# Shaping a nanobody against dephospho-CoA kinase

A tyrosine on a helix near the C-terminus marked the binding site on dephospho-CoA kinase from Eubacteriales. Every structure and every change in binding described here came from computation, not experiment.

Target sequence: MKKYKILGLTGQTGAGKSTVSKVFAKNGTAVINADELVAELYMPDSVCLKILSAEFGSDIILPNKNLDRKKLAQRAFATKEKTAVLGKLIHPFVLSLFLEKTEKLVNSDKKFIVFDAPQLFESKANVICDYIISVTADENIRKQRIMQRDGISEEMAESRINAQLSENYFKDNSDFILENNGTKQELIDKAEGLFGYIRQVI

Starting nanobody: QVQLVESGGGLVQPGGSLRLSCAASGFTFSKYDMNWYRQVPGQGLEWVTSILYDGKIKYADSVKGRFTVSRDNPKSTVSLQMNSLKPEDTGVYYCMAITPGRYGEMHWGQGTQVTVSS

Folding the sequences together gives this model.
């Protein structure tokens, strides 16, 4: 029996989702990060890894049973079609593992579980969330943050931004918006305010 | 355009009282949950109380029995009566409006200072 609510946490690249995730974790939520779930699915002997080897070649699995992540990346990101295949193969496993981990929290005191997923909408994982929180920021601000964070050119940062869902999509499809156009502390304060409302009112 | 304006802050001695008010405009007030927060500079926001659109009221444990929130939908105002004030009640008090649902953004006022000191 579900005794908690699932909060989907997503947002625009470079907007500051990780800052919000840390605020929620500090306030006693269970935060389940989608990228960490993927890392777990890449462990030796997983069913997911066997399926990936059938698609991308059995030699992506090293003799020690570990995934050769570089070789998988070279093959999966070789074309847009192969990238889409990787996503379609992985998304059901990520969702299944997320649900399994939430069931293990049945006996905890947690009223809220945060699904921290940068591709929440693209994977359609939004459908399992009770509420969706999106972190946004102006494009020029996000571009500068991406360039500084990742050490990439302005042109490359623009390419990443243009490949993502629009700001209006996030605003239209989220229950709560946290705009991060100011300082990191201002975002922390907004996230604490939003969580205070969620915890006490919802 | 949405606007929330807090008033009624000031300096008061421990054990004293203040009444805060928040005047709202630019949205359908009766559909929003209204909230009071407070903040000591350099620290995070602390939720104080909420009065929901349907009239349900919730208080933080630290203020129960001392603070009373109310709303006047025709006047688009929310008020906070603060009695038996303590030094730990010192901070900037913010009014916040929110509805859950699509486009459920938070709207914040600029705050009013409350100082409880001998």
């Amino acid at each position: 029996m579900k005794k908690y609510k699932i909060l989907g946490l997503t947002g625009q690249t470079g907007a500051g989702k990780s800052t919000v995730s840390k605020v929620f974790a500090k306030n006693g939520t269970a935060v389940i990060n989608a990228d960490e779930l993927v890392a777990e699915l890449y462990m030796p002997d997983s069913v997911c890894l066997k399926i990936l080897s059938a698609e991308f070649g059995s030699d992506i699995i090293l003799p020690n049973k570990n995934l050769d992540r570089k070789k998988l990346a070279q093959r999966a990101f070789a074309t847009k079609e192969k990238t889409a295949v990787l996503g379609k193969l992985i998304h059901p496993f990520v969702l299944s593992l997320f649900l399994e981990k939430t069931e293990k929290l049945v006996n905890s005191d947690k009223k809220f579980i945060v699904f921290d997923a940068p591709q929440l909408f693209e994977s359609k994982a939004n459908v399992i969330c009770d509420y969706i929180i999106s972190v946004t920021a102006d494009e020029n601000i996000r571009k500068q943050r991406i360039m500084q964070r990742d050490g990439i050119s302005e042109e490359m940062a623009e390419s990443r931004i243009n490949a993502q869902l629009s700001e209006n999509y996030f605003k239209d499809n989220s229950d709560f918006i946290l705009e991060n156009n100011g300082t990191k502390q201002e975002l922390i304060d907004k996230a604490e305010g939003l969580f205070g409302y969620i915890r006490q009112v919802i | 355009q949405v606007q929330l304006v807090e008033s009624g802050g000031g300096l008061v001695q421990p054990g004293g009282s203040l009444r805060l008010s928040c005047a709202a405009s630019g949205f359908t007030f009766s559909k929003y949950d209204m909230n009071w927060y407070r903040q000591v500079p350099g620290q995070g926001l602390e939720w104080v109380t909420s009065i929901l659109y349907d009239g349900k009221i919730k208080y933080a444990d630290s203020v129960k029995g001392r603070f009373t929130v109310s709303r006047d939908n025709p006047k688009s105002t929310v008020s906070l009566q603060m009695n038996s004030l303590k030094p730990e009640d010192t901070g900037v008090y913010y009014c916040m409006a929110i509805t859950p649902g699509r486009y459920g953004e938070m709207h914040w006022g600029q705050g009013t200072q409350v100082t409880v000191s001998s």

That tyrosine, the target's Tyr197, met the binder's Asp33, Asn35, Tyr37 and Ile98 (numbering is sequential along each chain). The binder's CDR2 loop lay against target Gln200 and Val201, while CDR3 followed the target from Lys171 to Ile177. Each candidate was made from the running best, initially the starting nanobody, and its mutations were kept only if predicted binding improved.

## Candidate 1: L52F

Leu52, in the binder's CDR2, rested against target Val201. The predicted verdict on L52F was a severely impaired binder. No reliable binding arrangement emerged, perhaps because an aromatic ring fitted less easily than leucine beside the helix.

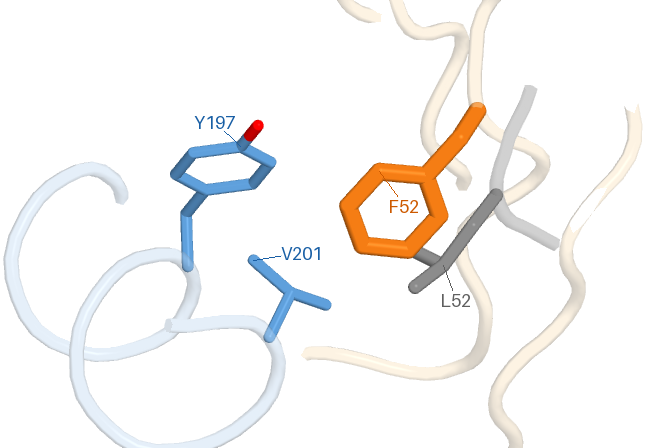
L52F near target Tyr197 and Val201, with the old side chain gray, the new one orange and target residues blue. The close-ups each come from a single predicted structure, whose polar contacts are dashed; only those that persist from model to model count as bonds in the text.

## Candidate 2: S50D

Ser50, also in CDR2, only grazed target Val201. Given S50D, the variant was expected to fall far short of the running best. The complex could not be modelled with confidence. Stripping water from a carboxylate beside a nonpolar valine may have been too costly.

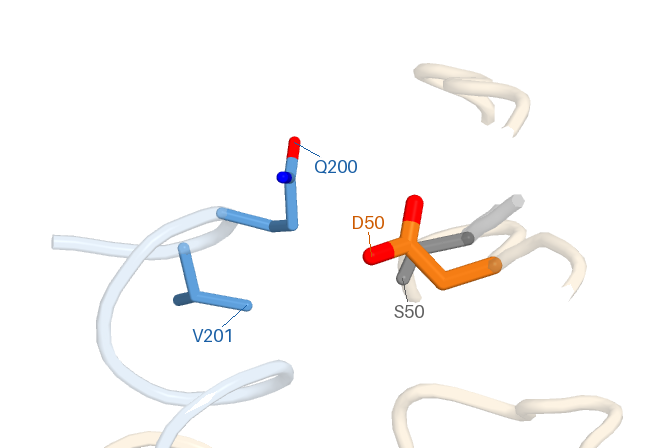
S50D beside target Gln200 and Val201.

## Candidate 3: Y103R

Tyr103 of CDR3 lay against target Lys171 and Asp172. The binder with Y103R was predicted to outbind the running best by a wide margin, and replaced it.

Arg103 preserved that packing and added a salt bridge to target Asp172 and a backbone hydrogen bond with Ser174, although binder Asn35 lost contact with target Tyr197. Arginine probably suited the site because its long stem could pack while its charged tip paired with the aspartate.

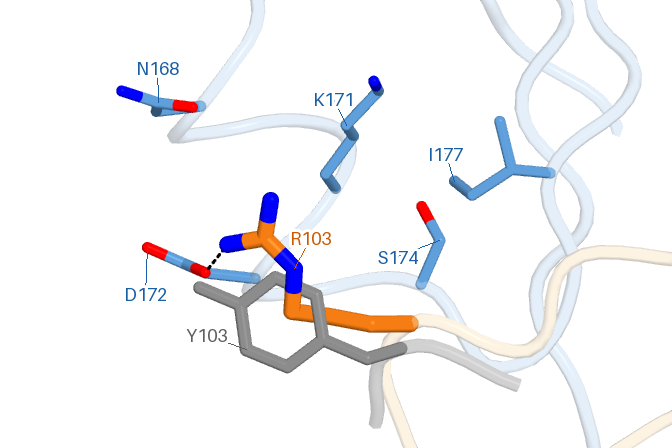
Y103R among target Asn168, Lys171, Asp172 and Ser174.

## Candidate 4: T99R

Thr99 of CDR3 had no persistent contact with the target. The computed effect of T99R on affinity was beneficial, and it joined Y103R in the running best.

Arg99 found no steady partner either. Elsewhere, binder Lys58, Met96 and Arg102 gained contacts with target Val201, Tyr197 and Asp172, respectively, while binder Glu105 let go of target Lys171 and Ile177. No direct contact explained the gain.

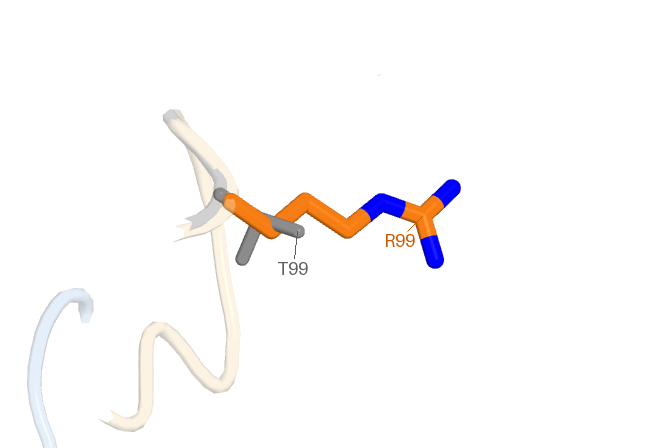
T99R, with no target residue near enough to draw.

## Candidate 5: R102P

Arg102 of CDR3 leaned on target Asp172. When R102P was evaluated, the binder was predicted to be about as tight as the running best, so the mutation was not kept.

Proline only brushed the target, but binder Arg103 gained a backbone hydrogen bond with target Lys171, and binder Glu105 again met target Ile177. These gains may have offset the lost packing.

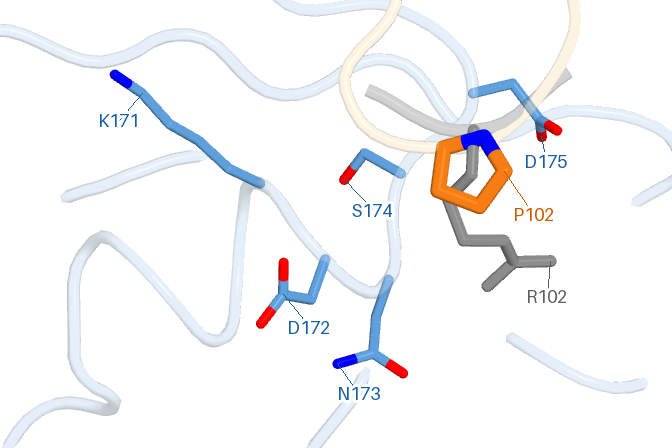
R102P alongside target Lys171 through Asp175.

## Candidate 6: G104Y

Gly104 of CDR3 formed backbone hydrogen bonds with target Asp175 and Ile177. G104Y yielded a binder predicted to grip far less firmly than the running best.

Tyrosine packed against target Asp175 and Phe176, but the glycine's bonds disappeared, as did that between binder Arg103 and target Ser174. A side chain here probably disturbed the close approach of the backbones.

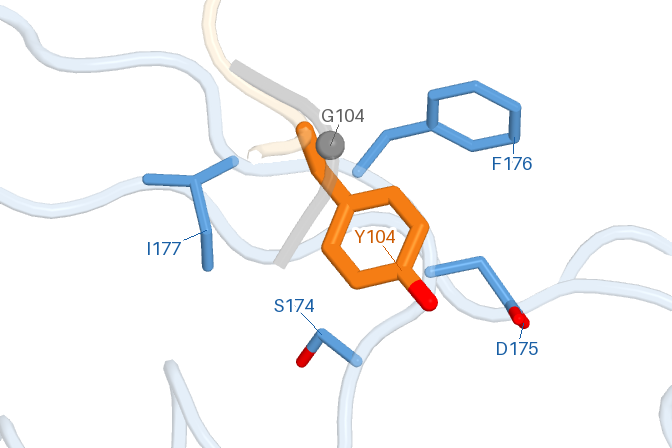
G104Y beside target Ser174 through Ile177.

## Candidate 7: Y32F, Y53K and R102P

Tyr32 in CDR1 and Tyr53 in CDR2 lacked steady target contacts, while Arg102 in CDR3 touched target Asp172. The predicted verdict on Y32F, Y53K and R102P together was an improved binder, which became the running best.

Phe32 and Lys53 remained without partners, and Pro102 only skimmed the target. Nearby, binder Pro100 settled against target Phe176, and binder Gly101 and Arg103 gained backbone hydrogen bonds with target Asp175 and Lys171, respectively. Binder Lys58 and Met96 lost some contacts. CDR3 may have been better seated, but no single mutation could be credited, and R102P alone had been neutral.

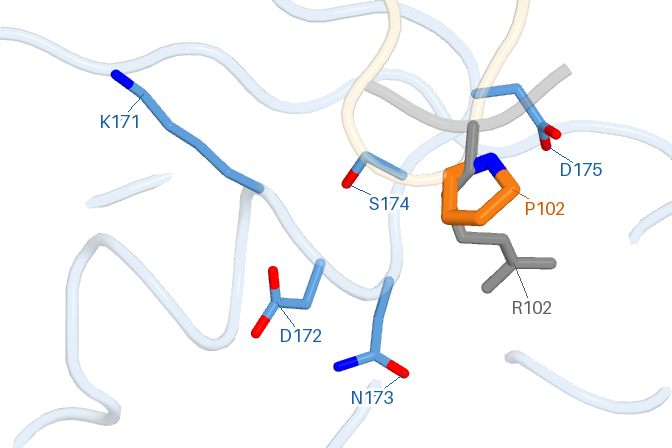
R102P, one of this candidate's mutations, near target Lys171 through Asp175.

## Candidate 8: I98F, R99K and G104S

In CDR3, Ile98 packed against target Phe176 and Tyr197, Arg99 grazed target Asp175, and Gly104 now shared a backbone hydrogen bond with target Ser174. Given I98F, R99K and G104S, the variant was expected to fall well below the running best.

Phe98 kept the same partners, and Lys99 had no steady ones. Ser104 touched target Phe176 and bonded to the backbone of target Ile177, while Pro100's packing and the backbone bonds to target Ser174 vanished. The loop may have shifted, though the mutations' effects could not be separated.

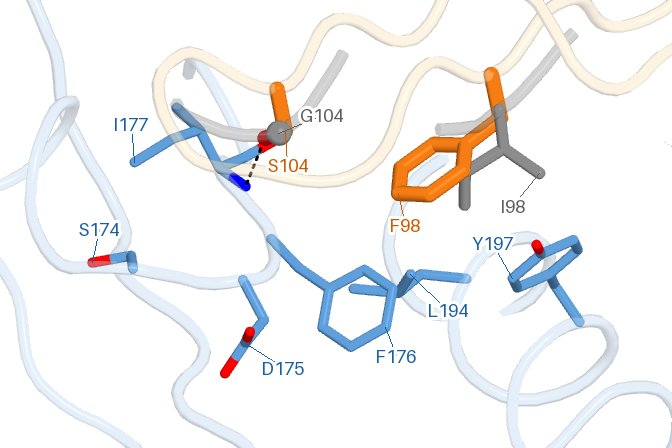
I98F and G104S with target Ser174, Phe176, Ile177 and Tyr197.

## Candidate 9: K58D

Lys58 of CDR2 lay against target Gln200 and hydrogen-bonded to its backbone. The binder with K58D was predicted to underperform the running best greatly.

Aspartate scarcely reached Gln200, and CDR3 lost its backbone bonds to target Ser174. A short, acidic side chain presumably could not replace a long hydrogen-bond donor.

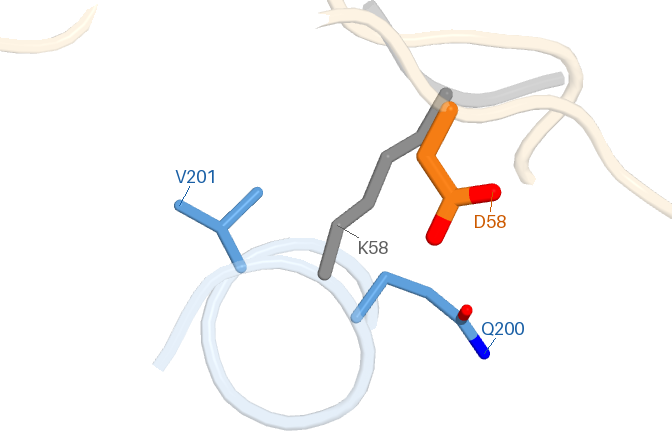
K58D near target Gln200 and Val201.

## Candidate 10: R103K

Binder Arg103 packed against target Lys171 and Asp172, formed a salt bridge with the latter, and hydrogen-bonded to target Asn168 and the backbone at Lys171 and Ser174. The computed effect of R103K on affinity was detrimental.

Lysine retained the salt bridge and the Lys171 backbone bond but lost the bonds to Asn168 and Ser174. Charge alone thus seemed insufficient, and arginine's broader hydrogen-bonding group probably mattered too.

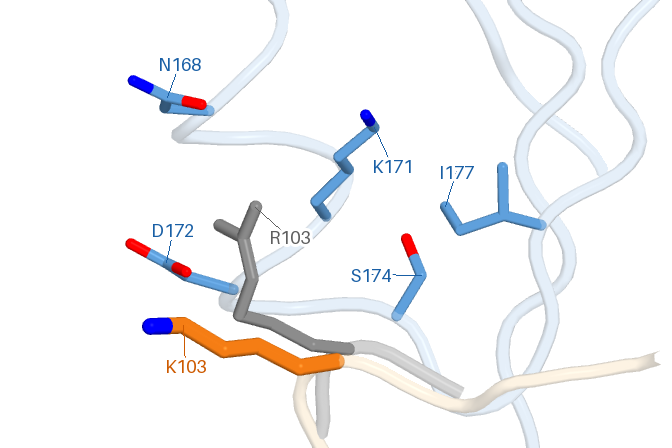
R103K among target Asn168, Lys171, Asp172 and Ser174.

## Candidate 11: G104N

Binder Gly104 paired with target Ser174 through its backbone. On evaluation, G104N gave a binder predicted to be far looser than the running best.

Asparagine packed along target Asp175 to Ile177 and bonded to the Ile177 backbone. However, the Ser174 pairing broke, and binder Met106 left target Leu194. Even a modest polar side chain apparently crowded this position.

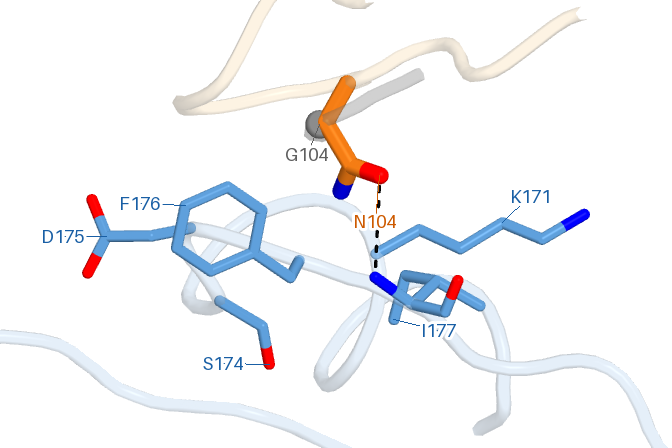
G104N beside target Lys171 and Ser174 through Ile177.

## Candidate 12: P102F

Binder Pro102 lightly touched target Lys171, Asp172 and Ser174. P102F yielded a binder expected to hold the target much less firmly than the running best.

Phenylalanine found no lasting contact, and its neighbours lost their backbone bonds to target Lys171 and Ser174, although new contacts formed with target Ile177 and Tyr197. Since arginine had been tolerated, size alone was an unlikely cause; the ring may have favored another loop shape.

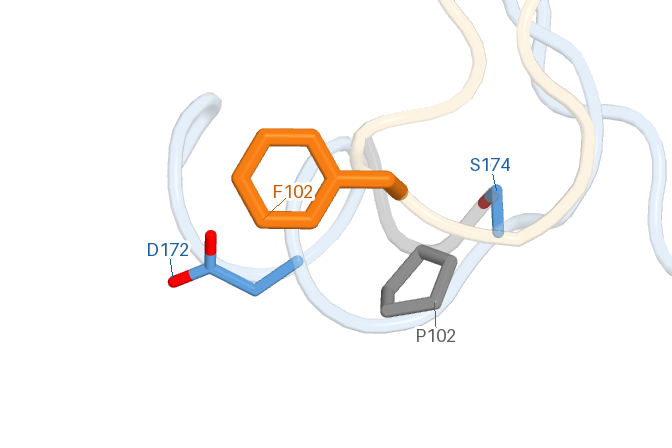
P102F near target Asp172 and Ser174.

## Candidate 13: G101T

Gly101 of CDR3 shared a backbone hydrogen bond with target Asp175. For G101T, the predicted verdict was a greatly impaired binder.

Threonine merely grazed Asp175, and binder Arg103 lost its bond to target Ser174. The branched side chain may have resisted a backbone conformation easily adopted by glycine.

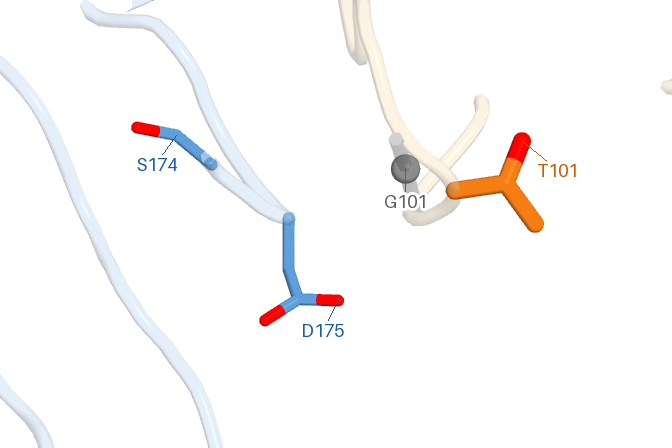
G101T beside target Ser174 and Asp175.

## Candidate 14: R99T, P102S and G104W

Binder Arg99 and Pro102 made only glancing contacts, while Gly104 bonded to target Ser174. Given R99T, P102S and G104W, the variant was expected to trail far behind the running best.

Thr99 and Ser102 had no steady partners. Trp104 covered target Asp175 to Ile177, and binder Arg103 lost its bonds to target Asn168 and Lys171. Replacing the glycine was a plausible cause, but reversing T99R or removing the proline could also have contributed.

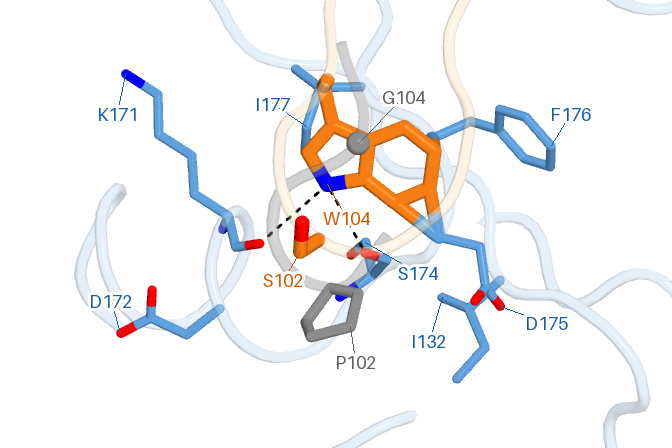
G104W and P102S with target Lys171, Asp172 and Ser174 through Ile177.

## Candidate 15: I98W

Binder Ile98 sat against the rings of target Phe176 and Tyr197. The binder with I98W was predicted to underperform the running best severely. It could not be placed reliably on the target, suggesting that tryptophan was too large for the space.

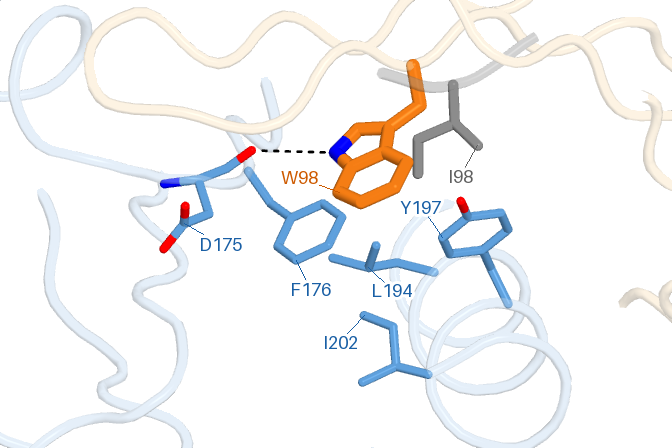
I98W near target Phe176, Leu194 and Tyr197.

## Candidate 16: L52Y, P100I and M106E

Binder Leu52, Pro100 and Met106 touched target Val201, Phe176 and Leu194, respectively. Together, L52Y, P100I and M106E yielded a binder predicted to grip far more weakly than the running best.

Tyr52 still met Val201, and Ile100 reached target Tyr131, Phe176, Tyr197 and Ile202. Glu106 made only faint contacts, and binder Gly104 lost its bond to target Ser174. A charge beside the target's leucines may have outweighed the added packing, although no candidate tested M106E alone.

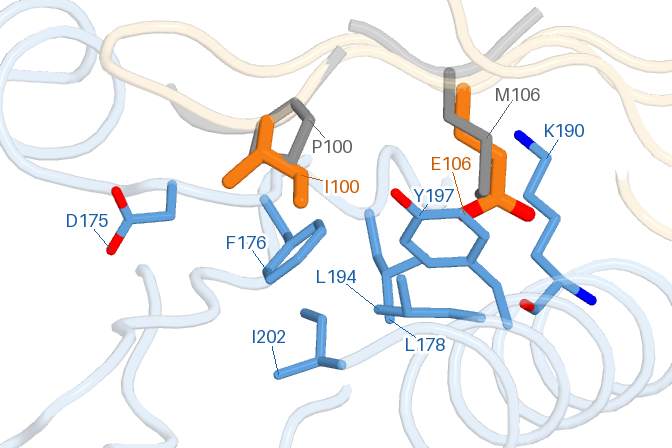
P100I and M106E with target Phe176, Leu178, Leu194, Tyr197 and Ile202.

## The final design

Candidate 7 was the best overall. It carried Y32F, Y53K, T99R, R102P and Y103R, had a confidently modelled interface, and was predicted to bind far better than the starting nanobody.

Final sequence: QVQLVESGGGLVQPGGSLRLSCAASGFTFSKFDMNWYRQVPGQGLEWVTSILKDGKIKYADSVKGRFTVSRDNPKSTVSLQMNSLKPEDTGVYYCMAIRPGPRGEMHWGQGTQVTVSS

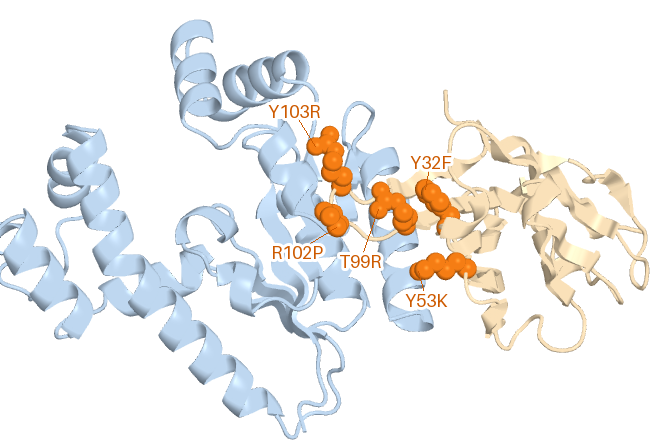
The final complex, with the target pale blue, the binder pale orange and side chains changed from the start as orange spheres.

## What this target wants from a binder

The predictions favored a CDR3 whose backbone paired with the target between Lys171 and Asp175. Arginine at binder position 103 served better than lysine or tyrosine, engaging target Asp172 and Asn168. Glycine was preferred at 101 and 104, and position 102 accepted proline or arginine but not phenylalanine. Arg99 helped without an evident partner.

Elsewhere, the models favored moderate aliphatic side chains, Ile98 against target Phe176 and Tyr197 and Leu52 against target Val201, along with the long donor Lys58 at target Gln200. Binder Asp33, Tyr37, Trp47, Pro100, Met106 and Trp108 completed the interface, though none was varied alone.

The predictions argued against aromatic bulk at binder positions 52 and 98, and against acids at 50, 58 and possibly 106. They also disfavored every candidate with a side chain at 104, where new packing came at the expense of backbone hydrogen bonds.